# Fitting a helical minibinder to an RDAC family protein

The site on this RDAC family protein from Traorella mixes hydrophobic side chains with charged and polar groups. A binder has to cover the greasy surface while leaving the polar groups with partners or with access to water.

Target sequence: MAEINFSHIFDINQLFKKKEIDYSIHLFGGCSSCGAYLICEGETVERKQLEAIMNDYFKEKWLKVHLSDDLSLSVESLLK

Starting minibinder, 94 residues: SRRRAAREMIDAIAEVAREDPGFFEKFFNGSDAERERLRRQSPAANRFFDVMNAKQGMLSARLIMRFMDVIEDNIGDADAIKREAERAAEEELN

Structure prediction before any mutation:
């Protein structure tokens, strides 16, 4: 249904880098339809803060992400 | 294999960076529409997007992050991008 691609992943990882957030977004199994997740590579950040940052990026694309306790991402379309 | 996937990515990145030295600056700063235009500017540009989408999950998060750092640190210098990305891949896949 809704999915994120390489451009989205590049953008989020670049955004995290610019904000000095030591997290990165990755895909399960090499395909966007298999899902995505974050890896923490440094200082932890509140899950809700990470979610808010990502959703600020995704709102103009009519997408919304939810970040679970295990750092898995789910994506929903805000369009019909 | 991971080594083959890394080679494909490096080659695709270097080819598009050599063809258009401003490609990654435009990519990083581009809207969705601008990126779609970049994708269509040449077969190499289209292949860059296809290879990255197809292969990015085959490599470790650390290596992908290093490729991103190499690109950002060397925008406009395709030879440096290729050289430093090859170094990163050798170190991670050694």
């Amino acid at each position: 249904m809704a999915e994120i691609n390489f451009s989205h992943i590049f953008d989020i990882n670049q955004l995290f880098k610019k904000k000095e957030i030591d997290y990165s977004i990755h895909l399960f199994g090499g395909c966007s339809s298999c899902g995505a997740y974050l890896i923490c590579e440094g200082e932890t950040v509140e899950r809700k803060q990470l979610e808010a940052i990502m959703n600020d990026y995704f709102k103009e694309k009519w997408l919304k992400v939810h970040l679970s306790d295990d750092l898995s991402l789910s994506v929903e379309s805000l369009l019909k | 294999s991971r080594r083959r996937a890394a080679r494909e990515m490096i080659d695709a990145i270097a080819e598009v960076a050599r063809e258009d030295p401003g490609f990654f600056e435009k990519f990083f700063n581009g809207s969705d529409a601008e990126r779609e235009r970049l994708r269509r500017q040449s077969p190499a540009a289209n292949r860059f997007f296809d290879v990255m989408n197809a292969k990015q999950g085959m490599l470790s998060a650390r290596l992908i992050m290093r490729f991103m750092d190499v690109i950002e640190d060397n925008i406009g210098d395709a030879d440096a991008i290729k050289r430093e990305a090859e170094r990163a891949a050798e170190e991670e896949l050694n």

All structures and binding effects described here are inferred by computation, not observed in experiments.

Initially, binder helices 2, 4 and 5 gather around target Phe6 and Phe10, while helix 3 forms salt bridges with target Asp11 and Lys61. Each mutant is made from, and compared with, the best design so far, called the reference.

## The target's loops and aromatic patch

G57V, in binder helix 4, is predicted to weaken binding. Gly57 grazes target Leu27 and Gly30, and the mutant cannot be placed reliably on the target. Valine may need more room, or resist a backbone shape that glycine allows. The starting design remains the reference.

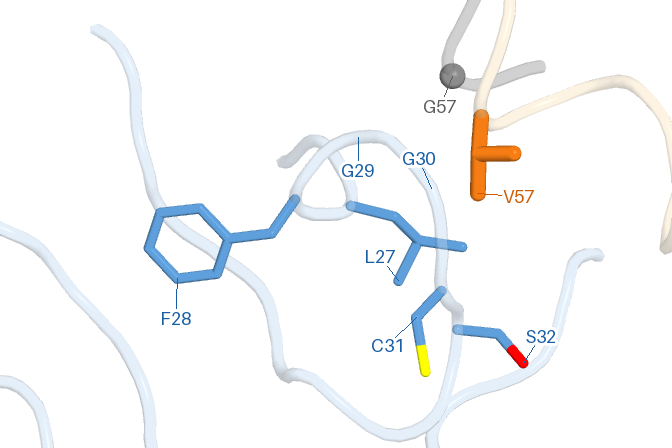
G57V beside target Leu27 through Ser32, with the old residue in gray, the new one in orange and target residues in blue. These views use one predicted model apiece and draw its polar contacts as dashes; the text counts only contacts that most of the models share.

With N53D and E72W together, predicted binding is reduced, and neither is kept. Binder Asn53 hydrogen-bonds to the backbone of target Phe6, while Glu72 just reaches target Gln14. The mutant's placement is uncertain, and either the new charge or the bulky ring could be responsible.

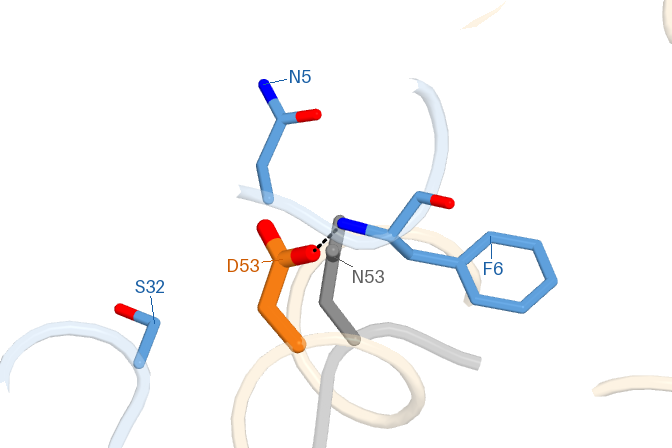
N53D near target Asn5, Phe6 and Ser32.

M68W, in helix 5, is predicted to strengthen binding. Methionine rests against target Phe10, whereas tryptophan reaches both Phe10 and Phe6, suggesting that its broad ring covers the aromatic patch better. Binder Phe49 and Asn53 also settle against Phe6 as Gln56 eases away. This mutant becomes the reference.

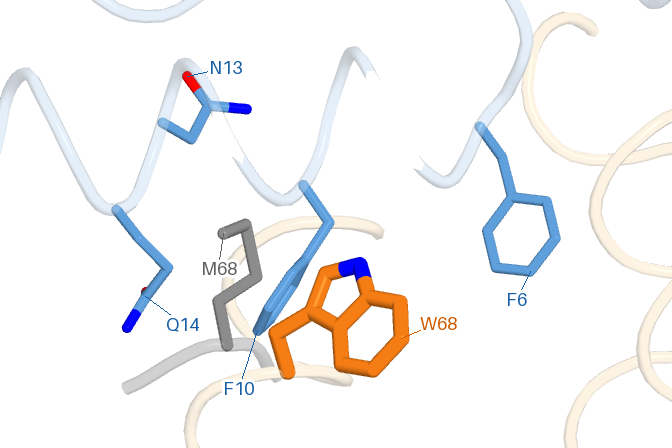
M68W with target Phe6, Phe10, Asn13 and Gln14.

F48I, in helix 4, is predicted to be very harmful. Binder Phe48 lies against target Phe6, and with isoleucine no dependable complex emerges. A shorter, branched side chain probably cannot reproduce the contact between rings, so Phe48 stays.

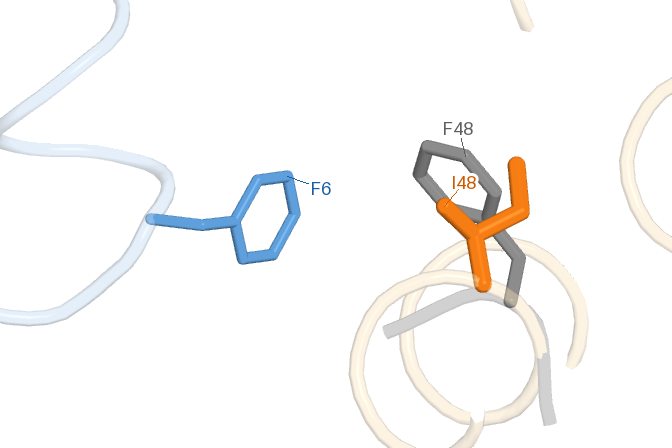
F48I near target Phe6, with the mutant laid onto the reference's pose.

Predicted binding is greatly reduced by F27M, in helix 2. Binder Phe27 spans target Phe6, Ser7 and Phe10, but the methionine mutant has no well-defined binding position. Hydrophobicity alone seems insufficient here, perhaps because the site needs a flat, rigid ring. Phe27 is retained.

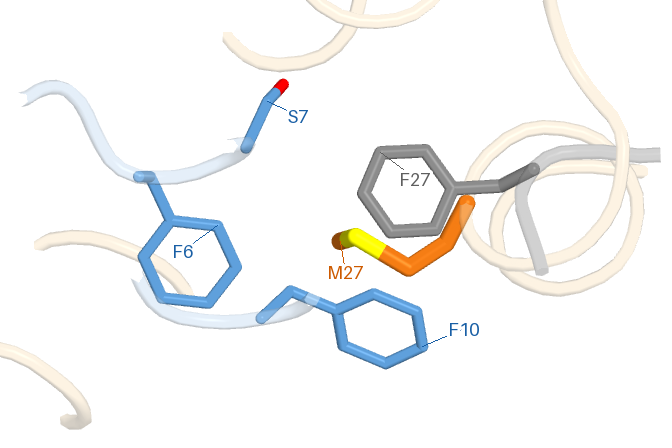
F27M with target Phe6, Ser7 and Phe10.

## The charged edge at helix 3

R35P is predicted to weaken binding sharply and is dropped. Binder Arg35 forms a salt bridge with target Asp11, and the mutant finds no convincing fit. Proline both removes the charge and lacks the backbone NH that a helix relies on, so either effect may contribute.

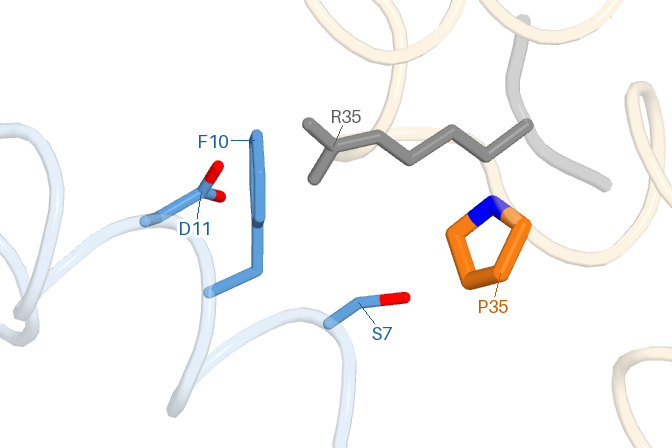
R35P laid onto the reference's pose, near target Ser7, Phe10 and Asp11.

The replacement D32N is predicted to be very harmful. Binder Asp32 pairs with target Lys61, although it also sits near the like charge of target Asp11. Asparagine instead hydrogen-bonds to target Ser7 and Tyr57, and binder Phe27 loses touch with Ser7. Neutral hydrogen bonds and relief from repulsion apparently do not repay the lost salt bridge. Asp32 stays.

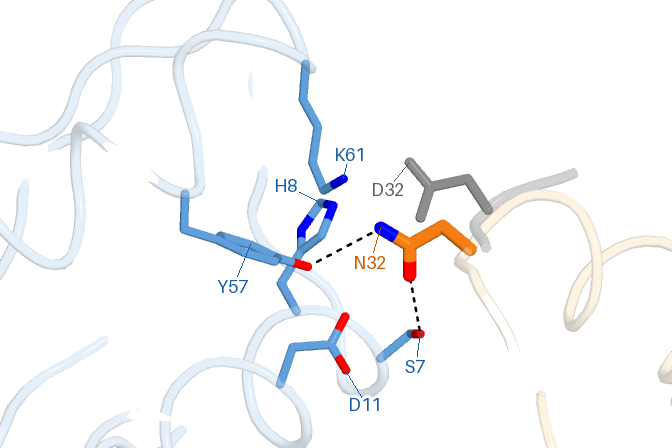
D32N among target Ser7, His8, Asp11, Tyr57 and Lys61.

## Helices 2 and 4 around the hydrophobic surface

A54S with Q56M leaves predicted binding essentially unchanged. Binder Ala54 has no steady contact, and serine only brushes target Gly30 and Cys31. Met56 fits more closely than glutamine against target Phe6, Ile9 and Leu27. However, binder Phe27 and Asn53 lose their packing against target Ser7 and Phe6, respectively, which may offset that gain. The pair is not adopted.

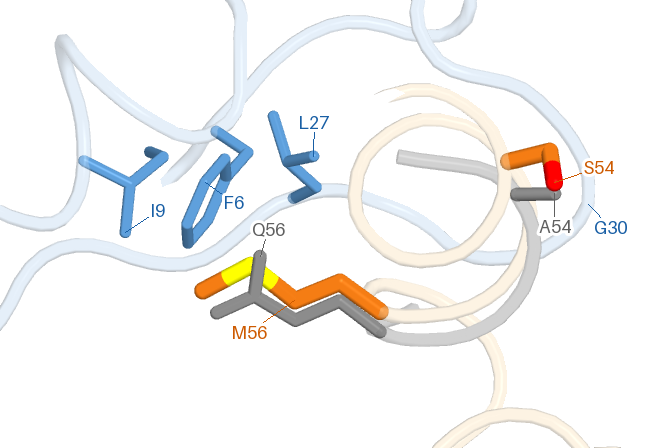
Q56M and A54S with target Phe6, Ile9, Leu27 and Gly30.

A54Q is predicted to be harmless but brings no advantage, so the reference stands. Neither alanine nor glutamine steadily engages the target, and both are comfortable in a helix, which may explain the tolerance.

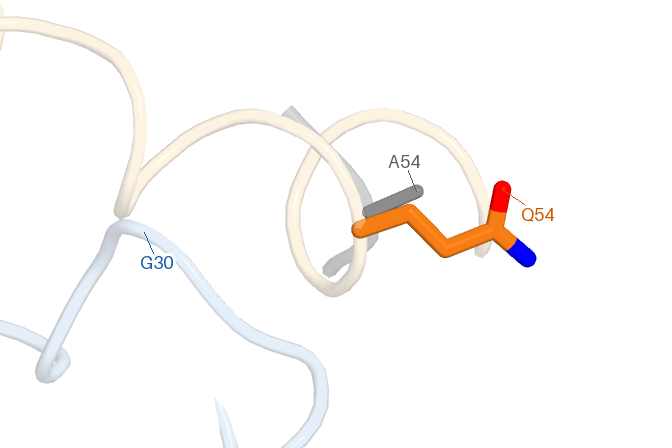
A54Q near target Gly30.

Predicted binding is also about unchanged with F28W. Both rings lean on target Phe10, and the larger one finds no additional partner. Extra aromatic surface seems to offer little here, and the replacement is not kept.

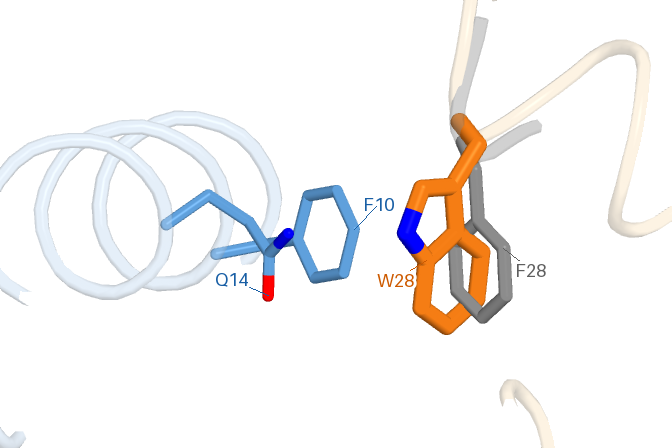
F28W beside target Phe10 and Gln14.

When F28M is combined with Q56M, predicted binding is improved, and both enter the reference. Binder Met28 preserves the contact with target Phe10, while Met56 turns glutamine's glancing contacts with target Phe6, Ile9 and Leu27 into close packing. Flexible, nonpolar chains may mold well to this surface, even though binder Phe49 slips off Phe6. Neither replacement is tested alone, and Q56M gave no gain alongside A54S, so the credit belongs to the pair.

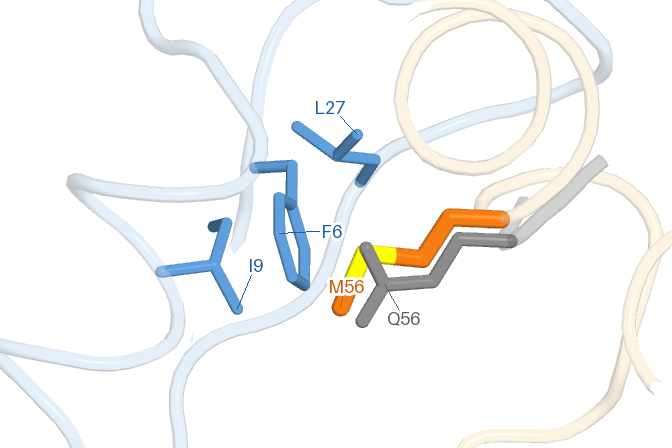
Q56M with target Phe6, Ile9 and Leu27.

M28D plus N53D is predicted to weaken binding greatly and is discarded. Binder Asp28 still meets target Phe10, and Asp53 keeps the hydrogen bond to the backbone of target Phe6. Nearby packing shifts, with binder Ile64 reaching Phe6 and Phe48 leaving it. Stripping water from carboxylates beside a hydrophobic patch is a plausible cost, though their separate effects are unknown.

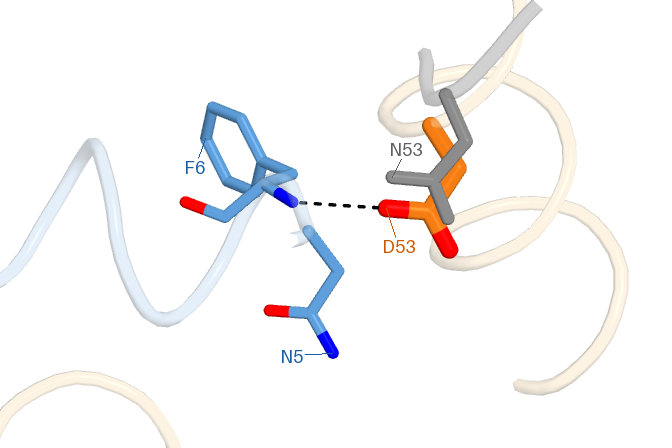
N53D beside target Asn5 and Phe6.

Together, M52I and E72A are predicted to be very harmful. Binder Ile52 contacts target Phe6 as methionine does, while Ala72 gives up glutamate's faint contacts with target Phe10, Gln14 and Lys17. These modest differences do not explain so large an effect. Neither replacement is carried forward.

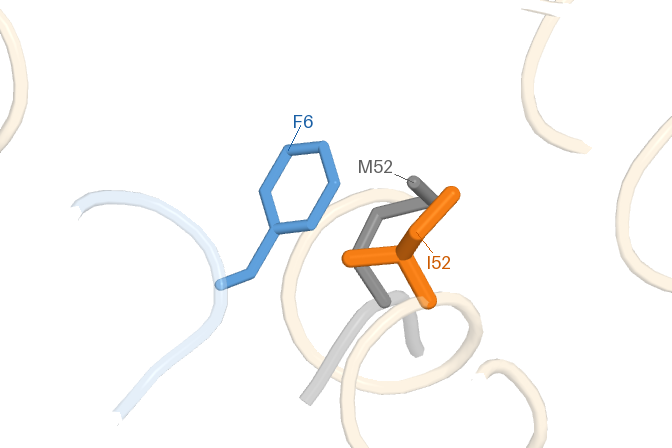
M52I next to target Phe6.

## Helix 1, behind the contact surface

M9I is predicted to be helpful and joins the reference. Neither residue at binder position 9 steadily touches the target, but contacts change elsewhere. Binder Phe49 returns to target Phe6, Leu59 makes a backbone hydrogen bond to target His26, and Ile64 takes over from Met65 against that histidine. The benefit is probably indirect, perhaps through an adjustment in how the binder's helices sit together.

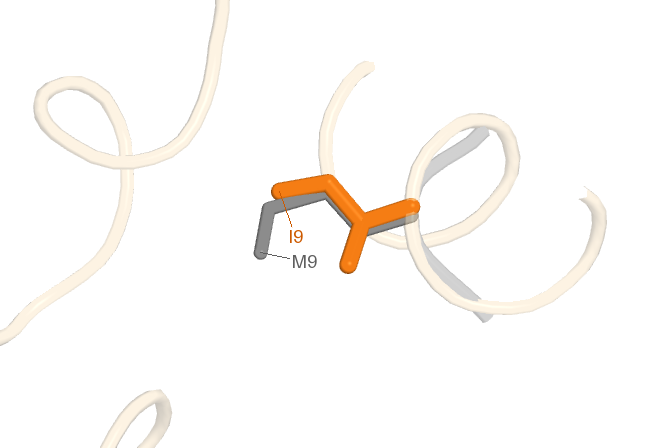
M9I, with no target residue close enough to be drawn.

## Across the target's helix, strand and loop

With F27L and A61T, predicted binding is greatly reduced, and the reference is retained. Binder Phe27 covers target Phe6 and Phe10, and Ala61 sits against target His26; the mutant yields no trustworthy arrangement. Losing the ring would fit the F27M result, but threonine could also crowd the histidine.

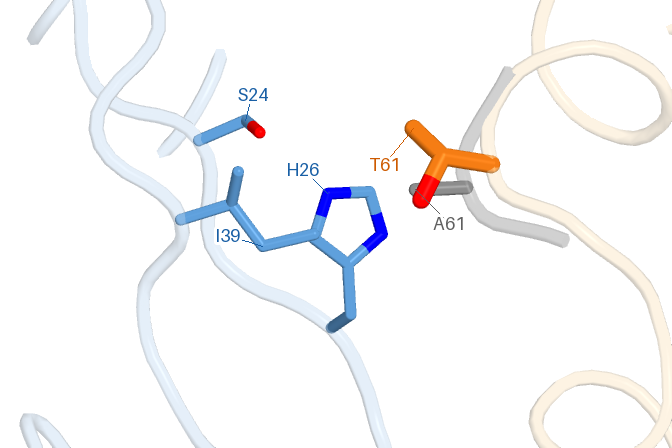
A61T near target Ser24, His26 and Ile39.

F27Y with M56F is predicted to weaken binding severely, so both are set aside. Binder Tyr27 keeps the contacts with target Phe6 and Phe10 and adds a hydrogen bond to Ser7. Binder Phe56 meets the same residues as methionine, and Gly57 gains a backbone hydrogen bond with target Gly30. The contacts do not account for the loss; burying a hydroxyl or accommodating a rigid ring might carry a hidden cost.

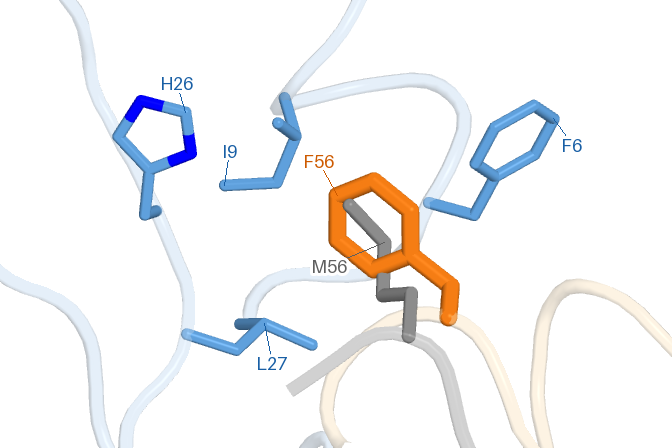
M56F with target Phe6, Ile9, His26 and Leu27.

A54V is predicted to be harmful and is not kept. Unlike alanine, valine lightly touches target Gly30 and Cys31, but so did serine in a tolerated mutant. Since glutamine was also tolerated in that earlier reference, size alone is an unlikely cause. Valine's branching next to the backbone may suit helix 4 poorly.

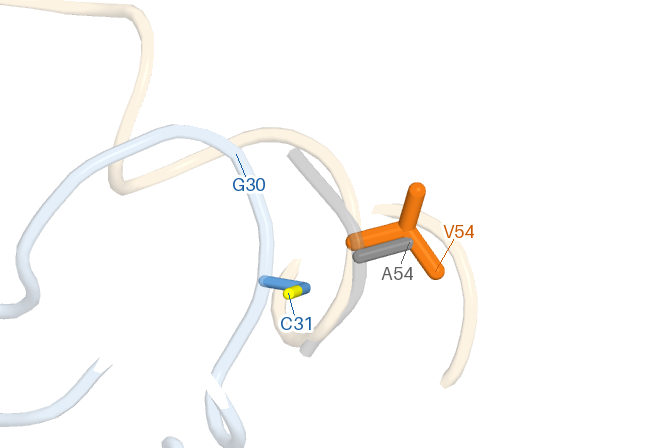
A54V near target Gly30 and Cys31.

## The whole interface

The best design carries M9I, F28M, Q56M and M68W. Its predicted binding is greatly improved over the start, and its interface is modelled with confidence.

Final sequence: SRRRAAREIIDAIAEVAREDPGFFEKFMNGSDAERERLRRQSPAANRFFDVMNAKMGMLSARLIMRFWDVIEDNIGDADAIKREAERAAEEELN

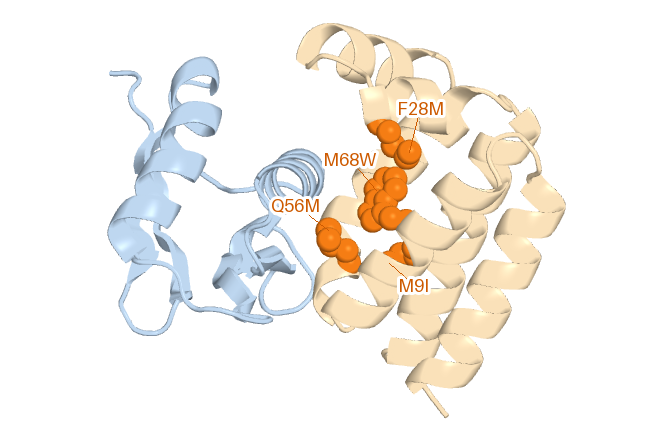
The final complex, with the target in pale blue, the binder in pale orange and side chains that differ from the start as orange spheres.

The predictions favor a hydrophobic cover for target Phe6 and Phe10, with binder aromatics Phe27, Phe48 and Trp68 supported by Phe49 and Met52. Methionines at binder positions 28 and 56 are favored as a pair, the latter extending to target Ile9 and Leu27. Behind the surface, binder Ile9 appears to help indirectly.

Around this patch, the predictions favor keeping binder Asp32 opposite target Lys61, Arg35 opposite target Asp11, and neutral Asn53 at the backbone of target Phe6. They argue against proline at binder position 35, valine at 54 or 57, and the nonaromatic replacements tried at 27 and 48. Less certainly, because the evidence comes from paired replacements, they also discourage aspartate at 28 or 53, isoleucine at 52, tyrosine at 27 and phenylalanine at 56.